# Side-chain substitutions in a minibinder designed against Ribonuclease 3

The target is Ribonuclease 3.

Target sequence: MKEEEKLTEFQKLIDYKFNNEALLAQALYTAKYGNFNNQRKHCKEFSTIGDIVLKLILALKEYDDGIRTPEGITVSKQMLESNETFKKIALTEFSLDKYVTSMNDEDLVESIILADIFEAIAGAMFLDSNRDYLTVQEKIVNKFYDKYKSEFYK

Starting binder sequence: MKTFEELLEELKEIYREMKEQGAPETNIKLAKWPIKFAEWMAKEGKADDPETIRKMREVVRLLRKLL

Folding the sequences together gives this model.
Amino acid sequence: MKEEEKLTEFQKLIDYKFNNEALLAQALYTAKYGNFNNQRKHCKEFSTIGDIVLKLILALKEYDDGIRTPEGITVSKQMLESNETFKKIALTEFSLDKYVTSMNDEDLVESIILADIFEAIAGAMFLDSNRDYLTVQEKIVNKFYDKYKSEFYK
Amino acid sequence: MKTFEELLEELKEIYREMKEQGAPETNIKLAKWPIKFAEWMAKEGKADDPETIRKMREVVRLLRKLL
């Protein structure tokens, strides 16, 4: 699948059309791919921002769910913010293994690369939406939050 | 350093104590979550993951403060 087709299909999957598609393309580049093929521009430029934005949204959703102690919010976030949880979300809810641009020798499933990419997409969307965390909440977090919380609470 | 299995047993003990003491339902649910997470990680073959063990240690510490 050509990169342009990947970007179009992924934007339909998340129901969000990037104003600057170059941000999405870069968010989907592994560090290894970007270092060798894209002038060292890759997902990690956005992943720290995305991590912070996702943590803010998750904390707010836990607060709205009635968890009002610092201990409770922190405990609740530990399950949702793990690299293994983000990797599972990336695979099951976003099919990210189909859209990532990587080197041929990279194992996307057995590493945390997809967790980094997932964070990077959130960061890229935050930047592309003019720093609107509510867009990231609607298009990314709301697709997995109730499912994962319901499964762990059972 | 505690093992994954020791930390999982501590989480179960905290959960039982909260139920026996009649802790608030939100606290009981909070104590249950890490048990389910740890069991999922063990099922995935990730019980020795350093991030998971670090998170379990912190969760045990925080949940004891809620007892």
């Amino acid at each position: 699948m050509k990169e342009e087709e990947k970007l179009t299909e992924f934007q339909k999957l998340i129901d969000y059309k990037f104003n600057n598609e170059a941000l999405l393309a870069q968010a989907l580049y592994t560090a290894k791919y970007g270092n060798f093929n894209n002038q060292r521009k890759h997902c990690k430029e956005f992943s720290t921002i995305g991590d912070i934005v996702l943590k803010l949204i998750l904390a707010l959703k836990e607060y709205d769910d009635g968890i009002r102690t610092p201990e409770g919010i922190t405990v609740s976030k530990q399950m949702l913010e793990s690299n293994e949880t983000f990797k599972k979300i990336a695979l099951t809810e976003f099919s990210l293994d189909k859209y990532v641009t990587s080197m041929n020798d990279e194992d996307l499933v057995e590493s945390i690369i997809l967790a980094d990419i997932f964070e990077a997409i959130a960061g890229a969307m935050f930047l592309d939406s003019n720093r609107d965390y509510l867009t990231v909440q609607e298009k990314i977090v709301n697709k997995f939050y109730d499912k994962y919380k319901s499964e762990f609470y059972k | 350093m505690k093992t994954f299995e020791e930390l999982l047993e501590e989480l179960k003990e905290i959960y039982r104590e909260m139920k026996e003491q009649g802790a608030p339902e939100t606290n009981i649910k909070l104590a249950k979550w890490p048990i389910k997470f740890a069991e999922w990680m063990a099922k995935e073959g990730k019980a020795d993951d350093p991030e998971t063990i670090r998170k379990m240690r912190e969760v045990v510490r925080l949940l004891r403060k809620l007892l």

All structures and outcomes described here are model predictions, and none has been measured experimentally.

## The surface around target V75 and M79

The first candidate is L30F/L63F. Binder L30, in helix 2, lies against target I67, G72, V75 and S76, while L63, in helix 3, touches V75. Relative to the parent sequence, the pair weakens the predicted interaction. The model cannot place the binder reliably, perhaps because the aromatic rings crowd the area around target V75.

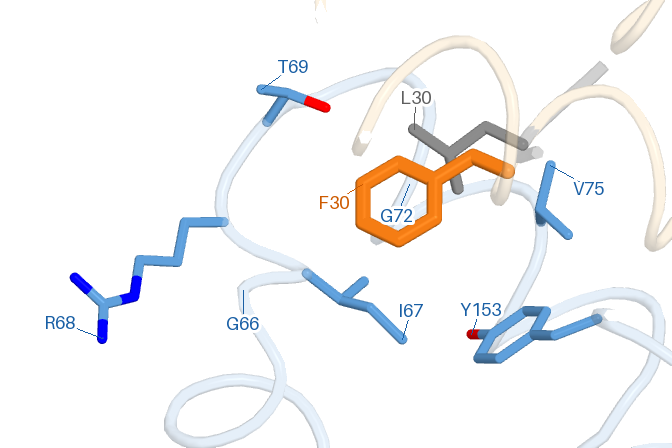
L30F near target I67, G72 and V75, with the old side chain in gray, the new one in orange and target residues in blue. The close-ups each come from a single predicted structure, whose polar contacts are dashed; the text goes by what most predictions agree on, which may be fewer bonds.

L30M/L63F replaces the same leucines, both in contact with target V75. This variant is predicted to bind less strongly than the parent. Its placement is again uncertain despite the more flexible methionine, which casts suspicion on the shared L63F without isolating it.

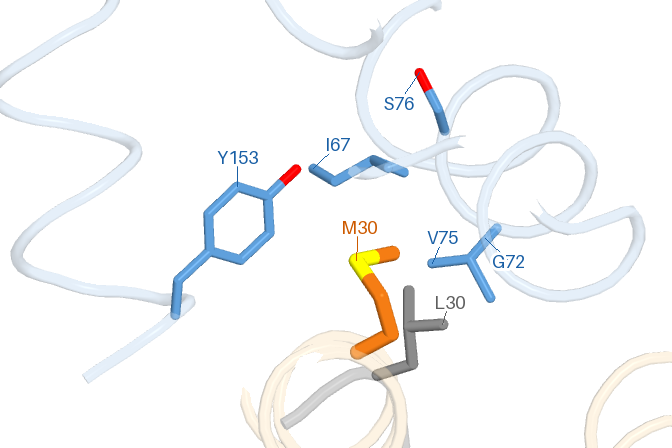
L30M near target I67, G72, V75 and S76.

In W33M/K55R, the outgoing helix 2 tryptophan touches target S76, M79 and K149, and the helix 3 lysine hydrogen-bonds to target Q78 and contacts S82. Predicted affinity increases, and this candidate becomes the parent sequence. Binder M33 keeps the contact with target M79, while R55 bonds to both the side chain and backbone of Q78 and reaches E81. Arginine's additional hydrogen-bond donors may explain the gain, although the methionine could also contribute.

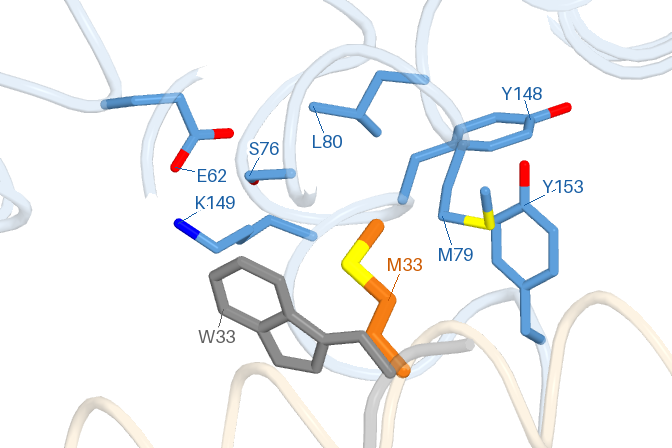
W33M near target S76, M79 and K149.

K46A/E51Q alters a loop lysine that forms a salt bridge with target E84, close to target K87, and a helix 3 glutamate that hydrogen-bonds to target N83. The variant is expected to bind far worse. No dependable arrangement of the complex emerges, possibly because these polar contacts help to position the binder.

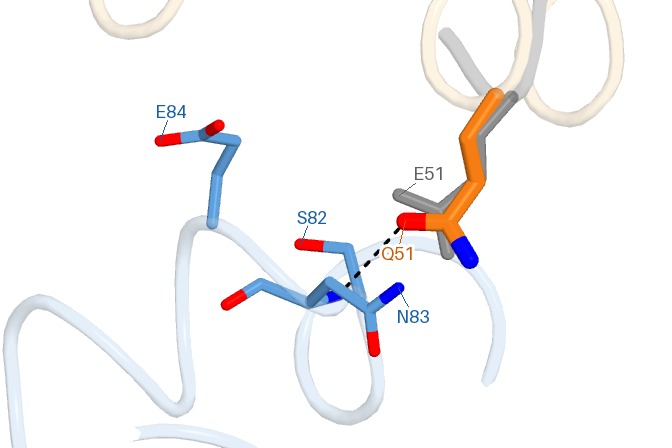
E51Q near target S82, N83 and E84.

L30I/L62P changes binder L30, which meets target I67, G72 and S76, and L62 of helix 3, which meets E71, T74 and V75. With both in place, the binder is predicted to outperform the parent, and it takes over that role. Binder I30 trades target S76 for V75, and P62 retains only E71. Elsewhere, binder K32 gains a hydrogen bond to the backbone of target K154, and P34 reaches V75. Proline usually disturbs a helix, so the benefit may come from a slight reseating of the binder.

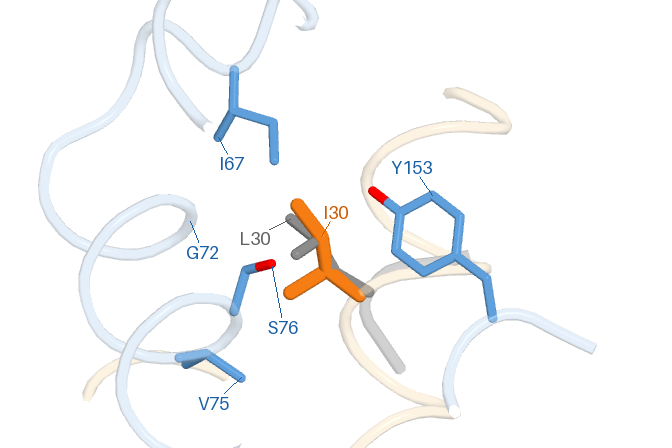
L30I near target I67, G72, V75 and S76.

I30N/P62K revisits the isoleucine beside target I67, G72 and V75 and the proline beside E71. The substitutions make the modelled interaction weaker. Binder K62 reaches target E71, T74 and V75, but N30 only grazes its neighbors, and binder E58 loses its hydrogen bond to target Q78. A polar amide is probably a poor match for the largely nonpolar patch facing position 30.

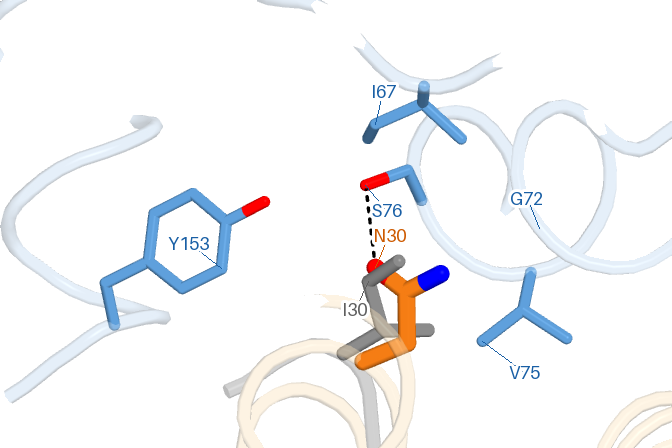
I30N near target I67, G72 and V75.

## The target's C-terminus and the region around E84

The next candidate is K32S/M33L/E51R/K65Y. Binder K32 bonds to the backbone of target K154, M33 touches S76, M79, F152 and Y153, E51 bonds to N83, and K65 in helix 3 rests on E71. This variant is expected to bind much less strongly. Binder L33 and Y65 preserve their predecessors' contacts, but S32 scarcely reaches the target and R51 finds no stable partner. The lost hydrogen bonds are a plausible cause, along with binder F37 parting from target S82 and F152.

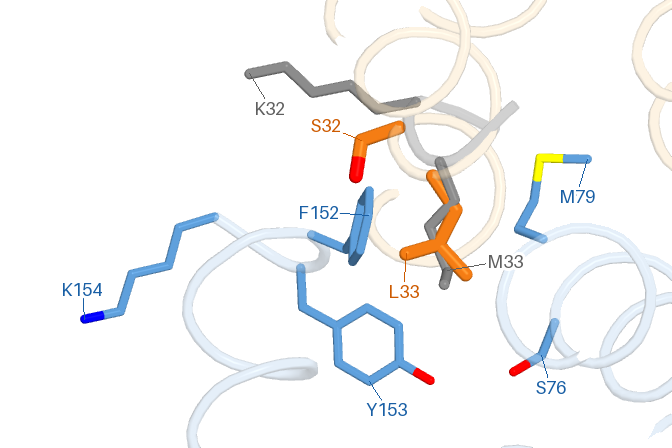
M33L and K32S near target M79, F152, Y153 and K154.

M41E/K46E replaces a helix 2 methionine that touches target E84 and the loop lysine that pairs with it. Computed affinity decreases relative to the parent. Binder E41 forms a salt bridge with target K88 but sits close to E84, and E46 makes no lasting contact. Repulsion from target E84 and the loss of its partner likely outweigh the new bridge.

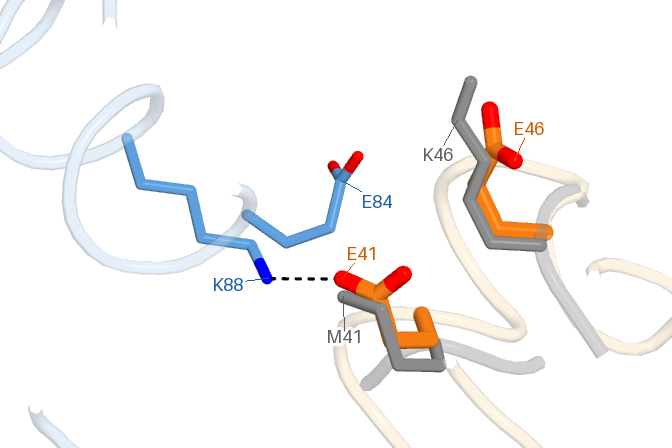
M41E and K46E near target E84 and K88.

In I30F/E58L, the isoleucine contacts target I67, G72 and V75, and the helix 3 glutamate hydrogen-bonds to Q78. The variant is predicted to bind worse. Binder F30 exchanges target V75 for Y153, L58 only brushes Q78, and binder P34 also loses V75. The ring may be too bulky here, and leucine's side chain cannot replace the hydrogen bond.

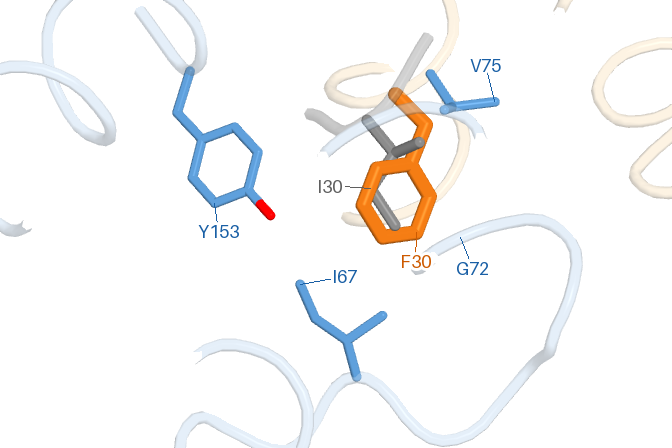
I30F near target I67, G72, V75 and Y153.

P34A/K36R changes two helix 2 residues, a proline against target V75 and M79 and a lysine against F152. The resulting binder outperforms the parent in the prediction and is carried forward. Binder A34 makes little contact, while R36 bonds to the backbone of target S150. Binder I30 gains target S76 and M33 gains Y148, although K32 releases K154. Either the new bond or a more regular helix without proline could be responsible.

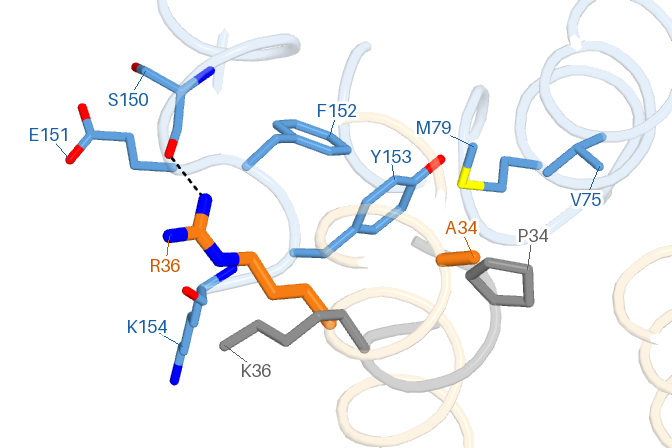
K36R and P34A near target V75, M79, S150 and F152.

## The central helical face and its edges

A34G/R55P replaces the alanine lying lightly on target V75 and M79 and the arginine bonded to Q78 and the backbone of E81. Together they make the predicted interaction far weaker. The binder shifts, with G34 only skimming target M79 and P55 skimming Q78 and M79. The arginine's hydrogen bonds disappear, and both new residues may destabilize their helices.

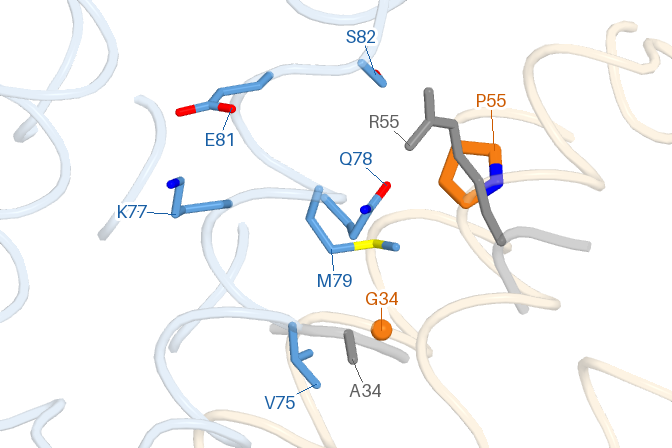
R55P and A34G near target Q78, M79, E81 and S82.

R36A/L63F substitutes the arginine bonded to target S150 and the leucine touching V75. This candidate is predicted to bind much more weakly. Binder A36 touches target F152 and F63 spans E71 and V75, but the binder moves, and I30 loses target I67 and S76. Every candidate carrying F63 has fared worse, which suggests crowding, though the lost hydrogen bond may also matter.

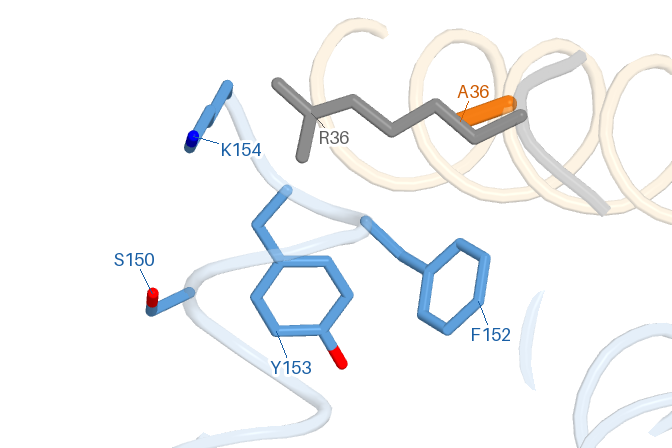
R36A near target S150 and F152.

In M33L/F37Y/K43P/K46E, binder M33 contacts target M79, Y148, K149 and Y153, and F37 in the same helix contacts M79, S82 and Y153. Binder K43 just reaches target K154, and K46 pairs with E84. Predicted affinity falls sharply. The model settles on no trustworthy complex, so the cause is unclear, although a proline in helix 2 and an acid near target E84 are both suspect.

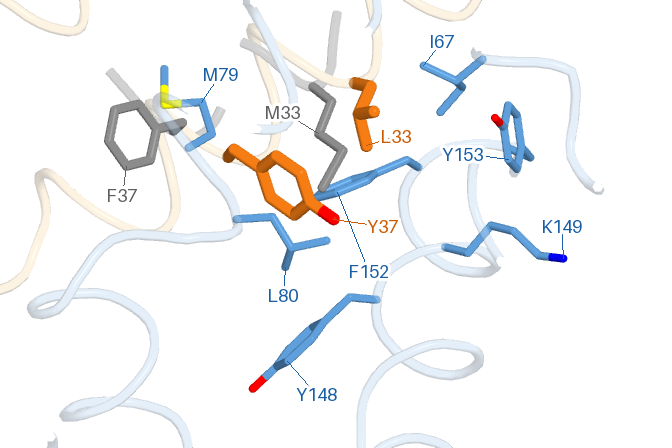
F37Y and M33L near target M79, Y148 and Y153.

I30L/I53V changes the isoleucine against target I67, G72, V75 and S76 and a helix 3 isoleucine with no persistent target contact. The variant is expected to bind better and becomes the parent. Binder L30 touches target G72, V75 and S76, and V53 stays out of the interface. The hydrogen bond from binder R36 and the salt bridge from K46 both lapse, so the contacts do not explain the improvement.

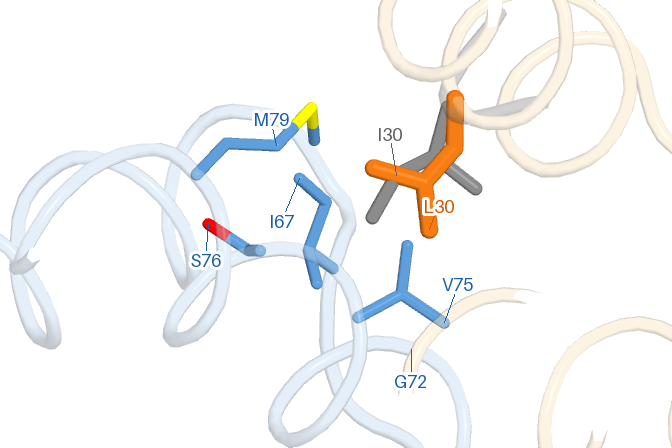
I30L near target G72, V75 and S76.

M41L/P62A replaces the methionine beside target E84 and the proline that now touches E71, T74 and V75. With these in place, the binder is predicted to underperform the parent by a wide margin. Binder L41 keeps target E84, but A62 loses V75, L30 loses S76 and F37 loses S82. Such modest changes hardly account for the drop, though proline may shape helix 3 in a way alanine does not.

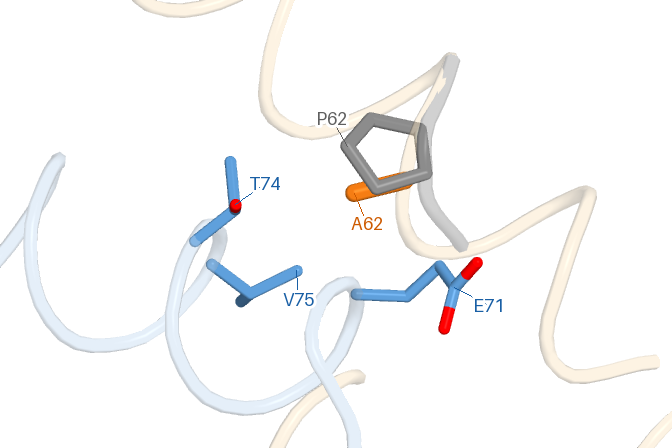
P62A near target E71, T74 and V75.

Q21K/P62L alters a helix 1 glutamine with no regular target partner and the same proline on target E71, T74 and V75. The modelled interaction becomes much weaker. Binder K21 remains uninvolved and L62 keeps the proline's neighbors, yet L30 loses target V75 and S76, and F37 loses Y153. Proline's contribution may therefore lie in how it seats the binder more than in what it touches.

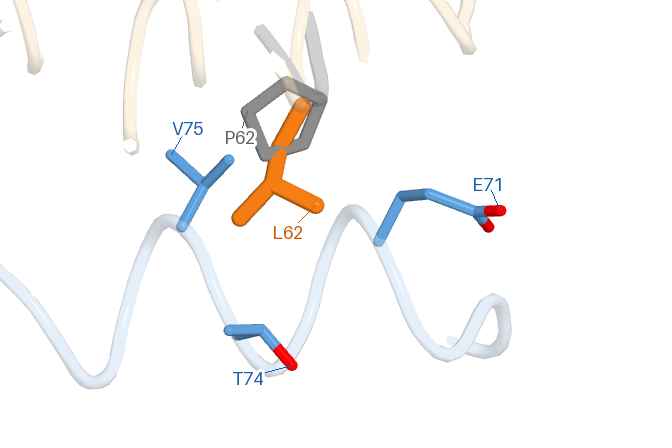
P62L near target E71, T74 and V75.

## From the target's G66 loop to K88

The next candidate is T26V/R36K/E44K/V59I. In binder helix 2, T26 touches target G66, R36 lies near the like-charged K154, and E44 has no consistent partner, while V59 in helix 3 touches Q78. This variant is predicted to bind more strongly and becomes the parent. Binder V26 adds target I67, I59 adds V75, and K36 rests on Y153. Binder K44 forms a salt bridge with target E84, and K46 regains its own. Fuller nonpolar contact and better charge pairing both seem helpful, but their effects cannot be separated.

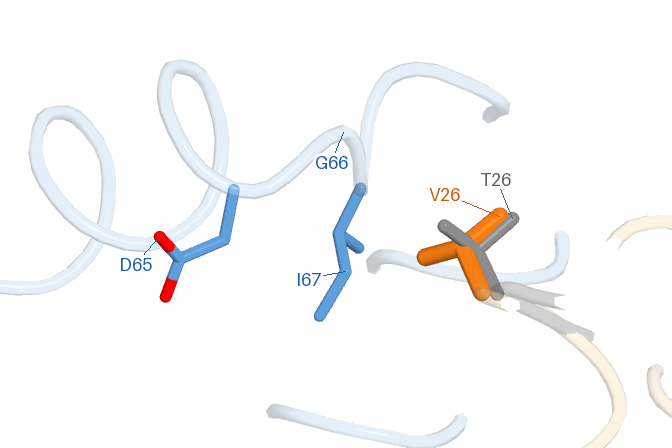
T26V near target G66 and I67.

F37L/R55N replaces the phenylalanine against target M79, S82 and Y153 and the arginine bonded to Q78 and E81. Computed affinity decreases greatly. Binder L37 retains only target M79, and N55 makes only glancing contact with Q78 and S82. Both side chains appear too short to do the work of their predecessors.

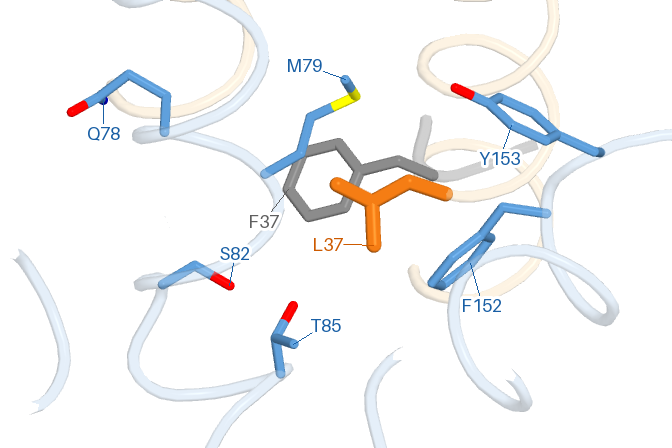
F37L near target M79, S82 and Y153.

W40E/R55S changes a helix 2 tryptophan lying against target E84, K88 and Y153, together with the same arginine at Q78 and E81. The variant is predicted to bind far worse. Binder E40 pairs with target K88 and touches Y153, and S55 bonds to Q78, but the backbone hydrogen bonds vanish and binder K44 loses contact with E84. The new interactions probably cannot replace the broad ring and the arginine's reach.

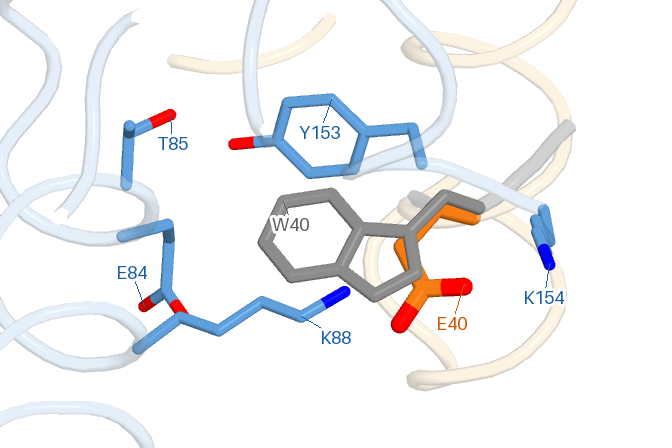
W40E near target E84, K88 and Y153.

## The interface as a whole

The best design is the candidate produced by T26V/R36K/E44K/V59I. It differs from the start by T26V/W33M/P34A/E44K/I53V/K55R/V59I/L62P, has a confidently modelled interface and is predicted to bind far better.

Final binder sequence: MKTFEELLEELKEIYREMKEQGAPEVNIKLAKMAIKFAEWMAKKGKADDPETVRRMREIVRPLRKLL

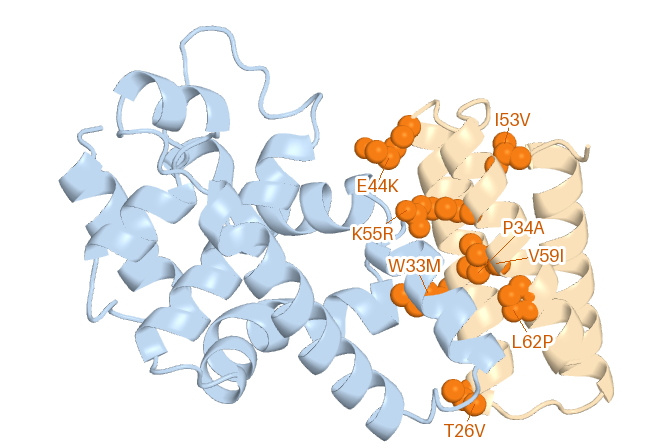
The final complex, with the target in pale blue, the binder in pale orange and side chains that differ from the start as orange spheres.

Because every candidate combines substitutions, preferences at single positions remain inferences. The predictions favor medium-sized aliphatic residues at binder positions 26, 30, 59 and 63, covering target G66, I67, G72 and V75, with proline at 62 against E71, T74 and V75. Binder M33 and F37 cover target M79 and Y153, and W40 extends that surface to E84 and K88. The favored polar contacts come from arginine at 55, bonded to target Q78 and the backbone of E81, and lysines at 44 and 46, paired with E84.

The predictions disfavor phenylalanine at binder positions 30 and 63, asparagine at 30, shorter side chains at 55, and replacement of P62, F37 or W40. They also disfavor acidic residues at 40, 41 and 46 near target E84, even when the acid gains a salt bridge with target K88.